Mutating a nanobody against dTDP-4-dehydrorhamnose 3,5-epimerase

The target was dTDP-4-dehydrorhamnose 3,5-epimerase from Leptospira kmetyi.

Target sequence: MVPGAVKAWKRHRRQTQNLTVPIGRVRFAIWDDREDSPTRGTVYMVELGRPDHYRRLRIPAGLWYGFCCLSPQPALIANCADLPHDPHDAELRPQDDARIPYSW

Starting nanobody, numbered sequentially along the chain: QVKLEESGGGLVQAGGSLRLSCAASGRGVSRYPLGWFRQTPGKERELVAAITPQGGYTHYADSVKGRFTISRDNAKSTVYLQMNSLKPEDTAVYYCAASELFDDWAYWGPGTQVTVSS

Co-folded model of the target and the binder:
């Protein structure tokens, strides 16, 4: 992932994402649009990367997420999903989708 | 580190009203969803109401809809629960909580007792 690049927005119906950023720094934005969720409408922002934010981020199924590279060097994002890839499991929205209260 | 402290509990007659307050302090607390839970002896805590960081979305348990209103004032770092038309079954310890990430209610206050007499 090159500096300043943005990839958003994606939601998985069944798959859980487990993400780390071993190289560089990446901001994740996660929007909770799940029906009947007590945190529905929240955008969470999480920065991952070395040295201060090296941890695993778990994104449950049903949440919209995107990310951008914050570091001046390219970032590497590692993901260990709990289910195999299924192209019918994923939904996409444009990164500038007006329904999402977040700007990249 | 988020700290939460409730106030405003007490004894009230059925049909009455109370306003609970929760002082929320700590780095980044204005970005967390906040909520009120309640617990009666022998039962698990139940979510009563929740509010987004900017207040644009609220969530209520069915048992309190139309009677309770959650609000927040981020300038004062405070979340409120206005409880109207109180019933004896609303008697519980009420807890303020903050969601660090999605369904993870990681921060809790010590609780405040609300007692509704018939």
């Amino acid at each position: 992932m090159v500096p300043g690049a943005v990839k958003a927005w994606k939601r998985h119906r069944r798959q859980t994402q487990n993400l780390t950023v071993p190289i560089g720094r990446v901001r994740f934005a996660i929007w909770d649009d799940r029906e009947d969720s007590p945190t529905r409408g929240t955008v969470y922002m999480v920065e991952l990367g070395r040295p201060d934010h090296y941890r695993r981020l778990r994104i449950p199924a049903g949440l919209w997420y995107g990310f951008c590279c914050l570091s001046p060097q390219p970032a590497l994002i590692a993901n260990c999903a709990d289910l195999p890839h299924d192209p019918h499991d994923a939904e996409l929205r444009p990164q500038d989708d007006a329904r999402i209260p977040y700007s990249w | 580190q988020v700290k939460l402290e409730e106030s405003g509990g007490g004894l009230v007659q059925a049909g009455g009203s109370l306003r609970l307050s929760c002082a929320a302090s700590g780095r980044g607390v204005s970005r967390y969803p906040l909520g009120w839970f309640r617990q009666t002896p022998g039962k698990e805590r139940e979510l009563v109401a929740a509010i987004t960081p900017q207040g644009g979305y609220t969530h209520y348990a069915d048992s309190v809809k139309g009677r309770f209103t959650i609000s927040r004032d981020n300038a004062k770092s405070t979340v409120y629960l206005q409880m109207n038309s109180l019933k004896p079954e609303d008697t519980a310890v009420y807890y303020c909580a903050a969601s660090e990430l999605f369904d993870d209610w990681a921060y809790w206050g010590p609780g405040t007792q609300v007692t509704v007499s018939s």

All structures and binding outcomes described here were computed predictions, not measurements.

Trial 1. The H59R change was predicted to hurt binding severely. His59, in the binder's CDR2, had rested against target Pro38, and with arginine there the nanobody could not be placed reliably. A compact ring probably suited the proline surface better than a long, charged chain. The starting design remained the incumbent, the best so far.

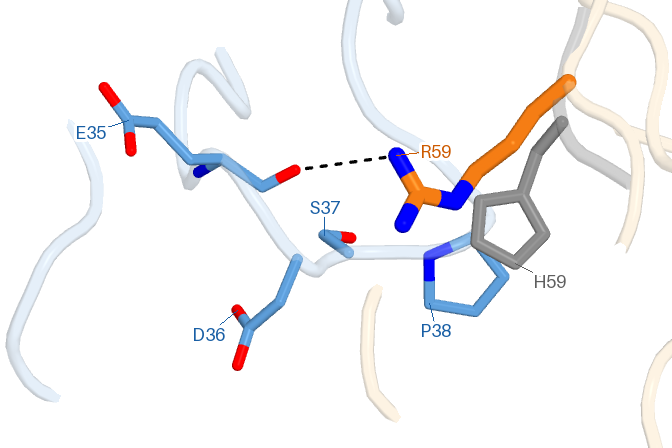
H59R near target Asp36, Ser37 and Pro38, with the old side chain in gray, the new one in orange and target residues in blue. Each close-up shows one of several predicted models, with close polar atoms joined by dashes; the discussion ignores those that don't recur across predictions.

Trial 2. Y57R yielded a tighter predicted binder. This CDR2 position lay against target Arg40 both before and after, so the mutation brought like charges together. Arginines can stack their flat ends despite that repulsion, but the contacts did not clearly explain the gain. The variant became the incumbent.

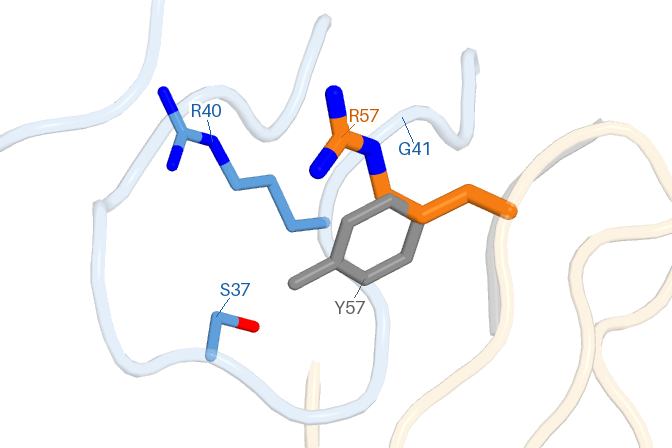
Y57R beside target Ser37, Arg40 and Gly41.

Trial 3. Once F102D was in the sequence, predicted affinity was lower. Phe102 in CDR3 had covered target Ile30, Tyr44, Pro60 and Leu63. Aspartate kept the Pro60 contact and a backbone hydrogen bond to Tyr44, but sat near the like-charged target Asp32. It formed a salt bridge with target Arg34 while binder Asp103 lost its own. Charge seemed a poor replacement for nonpolar packing, and the mutation was dropped.

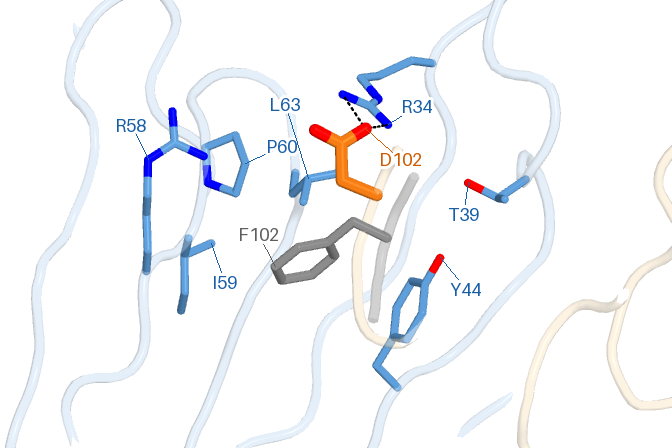
F102D among target Arg34, Tyr44, Pro60 and Leu63.

Trial 4. The L101M change was roughly neutral for predicted binding. In the incumbent, Leu101 of CDR3 touched target Tyr44, whereas methionine reached target Val46 and Leu57. One hydrophobic arrangement apparently substituted for another, and leucine stayed.

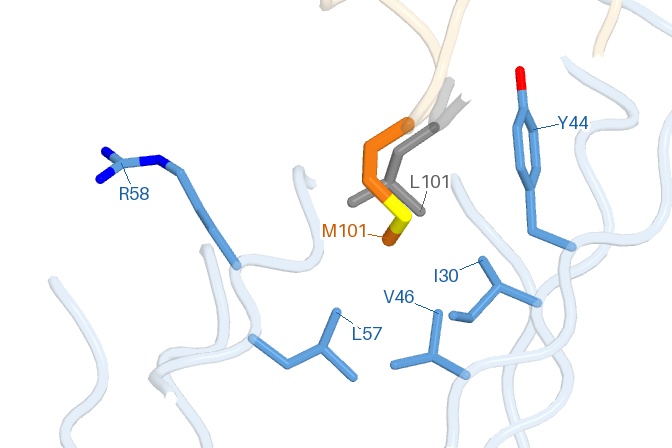
L101M with target Tyr44, Val46 and Leu57.

Trial 5. T52L+W105N yielded a much looser predicted binder. Thr52 in CDR2 had contacted target Gly41, and Trp105 in CDR3 had leaned on target Thr39. The variant had no dependable docked structure. Leucine may have crowded the glycine, or asparagine may have left the threonine uncovered, but the effects could not be separated. Neither mutation was kept.

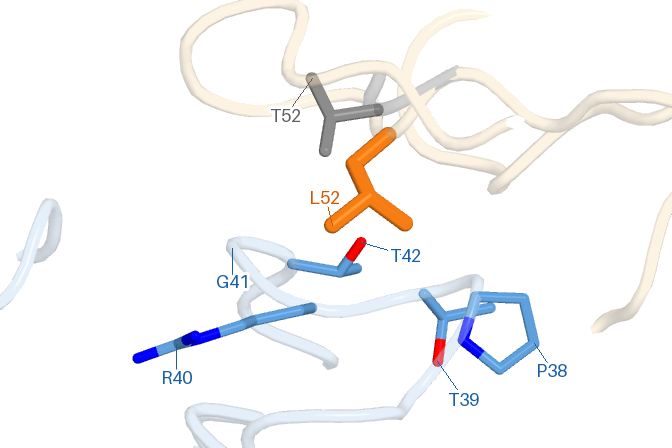
T52L, overlaid on the earlier design's pose, near target Thr39, Gly41 and Thr42.

Trial 6. With E100I in the sequence, computed affinity was essentially unchanged. Glutamate and isoleucine alike only grazed target Tyr44 from this CDR3 position, which probably explained why such different chemistry mattered so little. The incumbent kept Glu100.

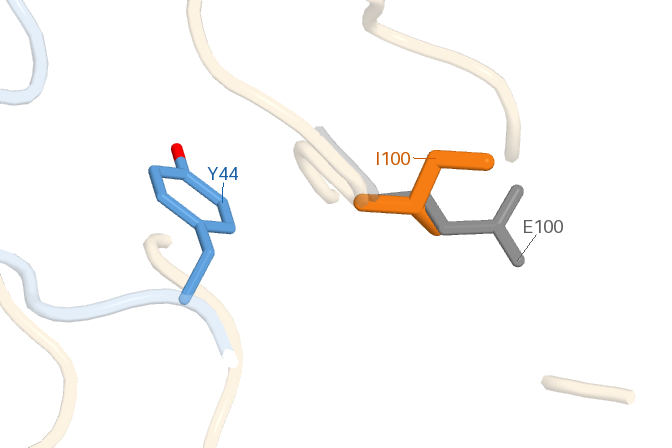
E100I next to target Tyr44.

Trial 7. The L34M+F102P change was predicted to help binding greatly. Binder position 34, in CDR1, made no lasting target contact with either side chain. Binder Pro102 lost the backbone hydrogen bond to target Tyr44 but still met Ile30, Tyr44, Pro60 and Leu63. Nearby, binder Glu100 gained a salt bridge to target Arg55, and binder Leu101 moved from target Tyr44 to Val46 and Leu57. Binder Arg31 left target Met45. Proline's restricted backbone may have set CDR3 in a better shape, though an indirect contribution from Met34 could not be excluded. Both mutations entered the incumbent.

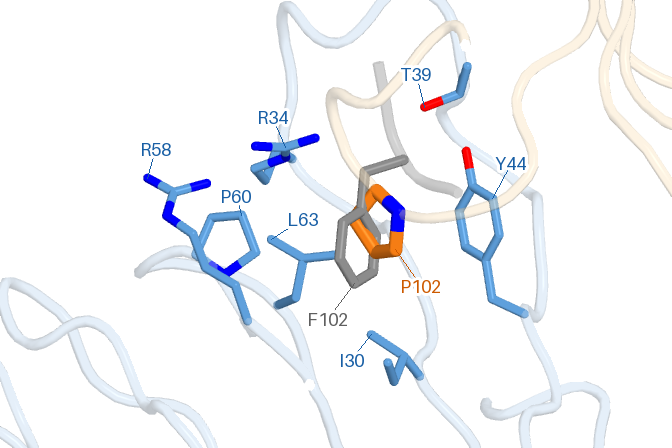
F102P among target Ile30, Tyr44, Pro60 and Leu63.

Trial 8. H59N+S99K gave a looser binder in the prediction. Binder Asn59 still touched target Pro38. In CDR3, Ser99 had hydrogen-bonded to target Tyr44; lysine instead bonded to target Thr39 and lay against both, with its charge near target Arg34. The Glu100 salt bridge disappeared, as did contacts from binder Thr52 to target Gly41 and binder Pro102 to target Pro60. Lysine's bulk and charge were plausible causes, though not tested alone. The pair was discarded.

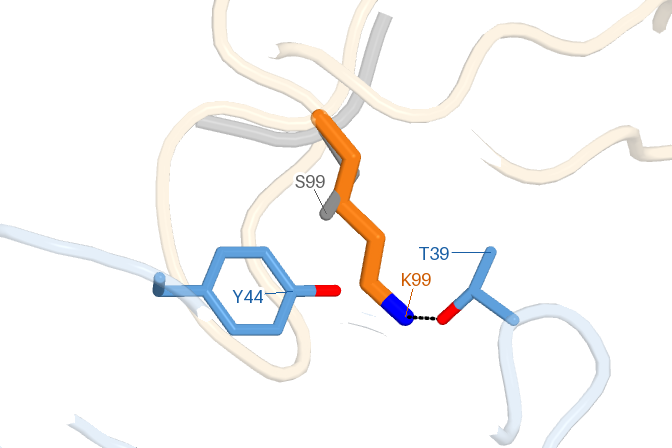
S99K beside target Thr39 and Tyr44.

Trial 9. Once T52S+L101W was in place, modelled affinity fell. Binder Ser52 lost threonine's contact with target Gly41. Binder Trp101 kept target Val46 and Leu57, added Ile30 and Tyr44, and hydrogen-bonded to the backbone of target Arg58. However, binder Glu100 lost its salt bridge and binder Pro102 left target Ile30. The large ring may have gained contacts at its neighbours' expense, and the serine may also have cost something. The incumbent stood.

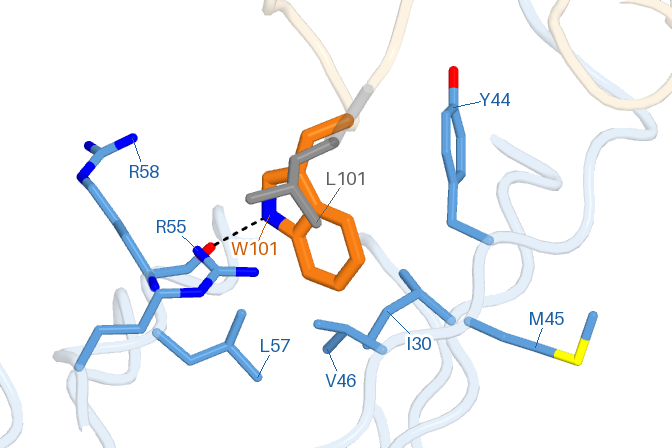
L101W with target Ile30, Tyr44, Val46, Leu57 and Arg58.

Trial 10. The R57D+S99Y change was predicted to hurt binding badly. Binder Arg57 had lain along target Arg40, and binder Ser99 had bonded to target Tyr44. Aspartate might have seemed a natural partner for Arg40, yet no trustworthy complex emerged. Tyrosine may have been too large for serine's place, but either mutation could have been responsible, and both were dropped.

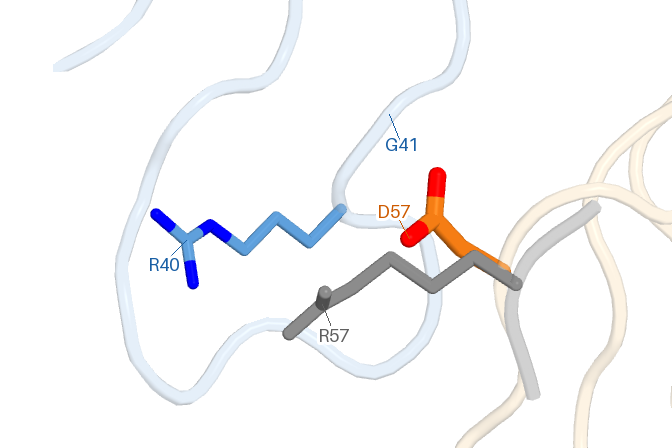
R57D near target Arg40 and Gly41.

Trial 11. R57Y+D103G, applied to the incumbent, yielded a looser predicted binder. The restored Tyr57 touched target Gly41 instead of Arg40. In CDR3, glycine gave up Asp103's salt bridge to target Arg34 and its contact with target Pro60. Undoing an earlier gain and removing a charge pair could both have contributed. Neither mutation was carried forward.

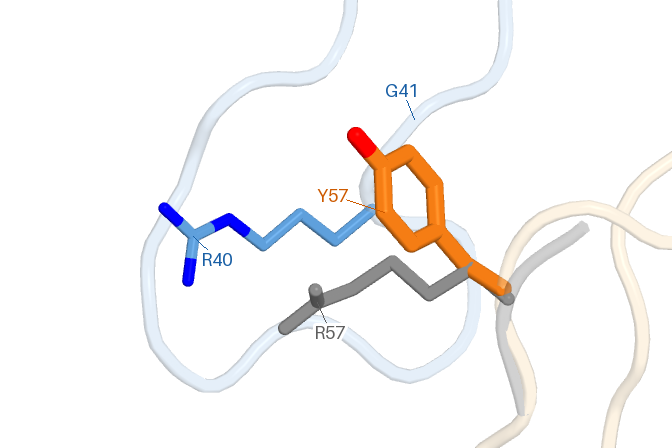
R57Y near target Arg40 and Gly41.

Trial 12. With R57I+W105T in the sequence, predicted affinity was far lower. The replaced side chains had rested on target Arg40 and Thr39 respectively, and the variant's placement was too uncertain to assign new contacts. Disturbing both holds on the same target loop may have been too much. The incumbent was retained.

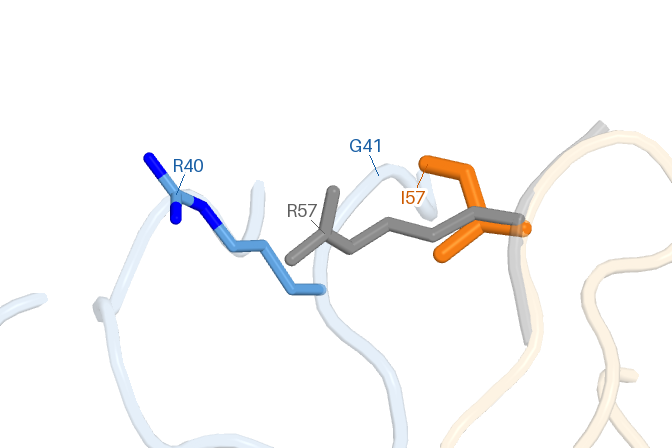
R57I, overlaid on the earlier design's pose, beside target Arg40 and Gly41.

Trial 13. The D103A change hurt predicted binding. Alanine only brushed target Arg34, where aspartate had formed a salt bridge, and neither it nor binder Pro102 held on to target Pro60. As a single mutation, this gave cleaner evidence than trial 11 that the acidic side chain mattered, perhaps also by positioning its neighbour. Asp103 stayed.

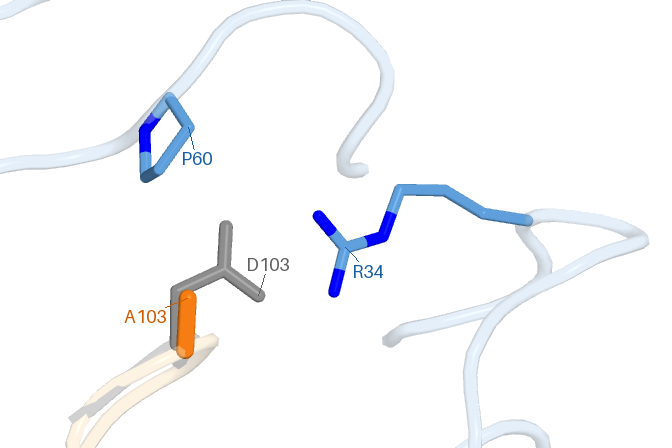
D103A with target Arg34 and Pro60.

Trial 14. S30N+S99A yielded a binder predicted to be about equivalent to the incumbent. Position 30 in CDR1 had no persistent target contact either way. Binder Ala99 lost serine's hydrogen bond and only skimmed target Tyr44. Together with the lysine and tyrosine trials, this suggested that small size mattered more here than the bond. The incumbent was unchanged.

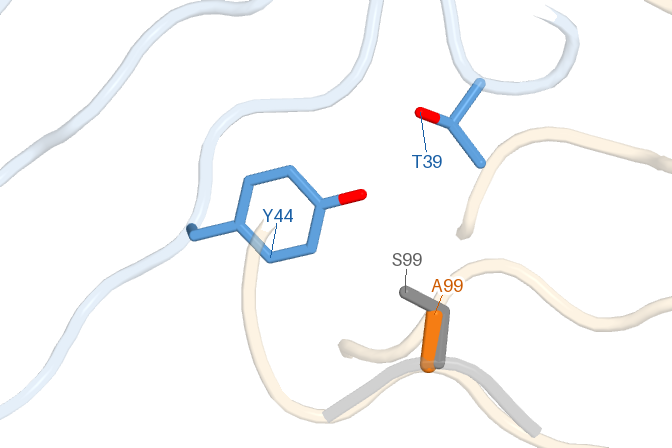
S99A beside target Thr39 and Tyr44.

Trial 15. Once P102L was introduced, computed affinity was lower. Leucine regained the backbone hydrogen bond to target Tyr44 and touched target Asp32 in place of Ile30. Binder Glu100 lost target Arg55, and binder Leu101 slipped from target Val46 and Leu57 back to Tyr44. This reversal of trial 7's rearrangement, with binder Met34 still present, supported the idea that proline shaped the loop. Pro102 was kept.

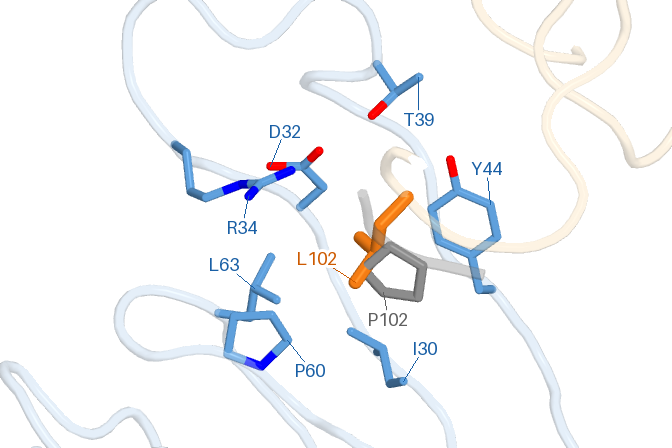
P102L among target Ile30, Asp32, Tyr44, Pro60 and Leu63.

Trial 16. The W105S change was predicted to hurt binding. Serine did not maintain tryptophan's contact with target Thr39. Binder Ser99 also lost its bond to target Tyr44, and binder Leu101 left target Leu57, so the large ring probably braced CDR3 as well as touching the target. The mutation was dropped.

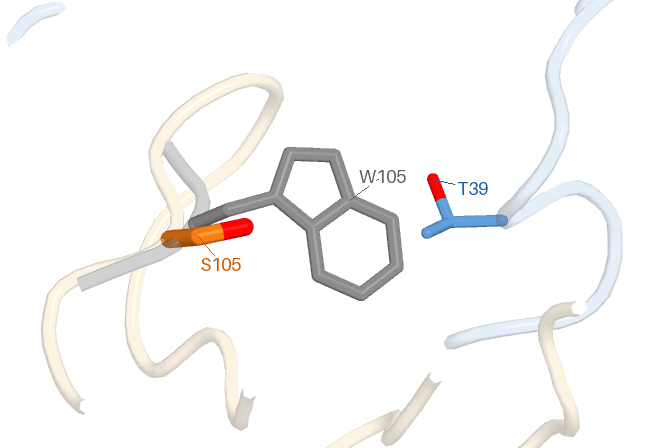
W105S next to target Thr39.

The best design was the incumbent from trial 7, carrying L34M+Y57R+F102P. It was predicted to bind far better than the start, with moderate confidence in its modelled interface.

Final sequence: QVKLEESGGGLVQAGGSLRLSCAASGRGVSRYPMGWFRQTPGKERELVAAITPQGGRTHYADSVKGRFTISRDNAKSTVYLQMNSLKPEDTAVYYCAASELPDDWAYWGPGTQVTVSS

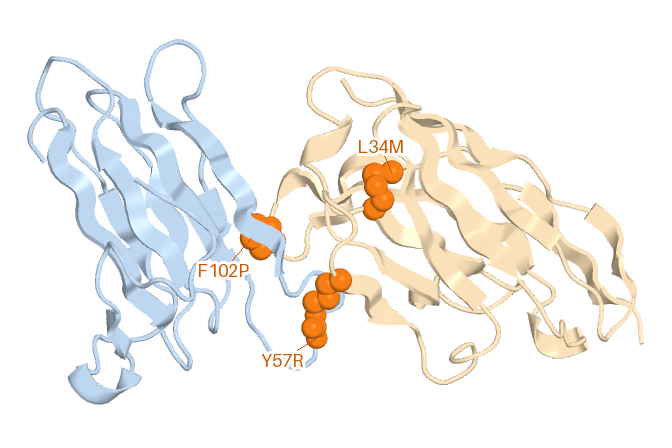
The final complex, with the target in pale blue, the binder in pale orange and the side chains changed by L34M+Y57R+F102P as orange spheres.

In the binder's CDR3, the predictions favored proline at 102 against target Ile30, Tyr44, Pro60 and Leu63, and a medium-sized hydrophobic residue at 101 near target Val46 and Leu57. They also favored aspartate at 103 opposite target Arg34, tryptophan at 105 on target Thr39, and a small residue at 99. Binder Glu100 paired with target Arg55 in the best design, although it was never mutated after that bridge formed. In CDR2, the preferred residues were arginine at 57 along target Arg40, histidine at 59 on target Pro38 and, judging only from paired mutations, threonine at 52 by target Gly41.

The predictions argued against aspartate or leucine at binder position 102, arginine at 59, and trimming the side chains at 103 or 105. Less directly, they argued against bulky residues at 99 and tryptophan at 101, even where these added contacts of their own.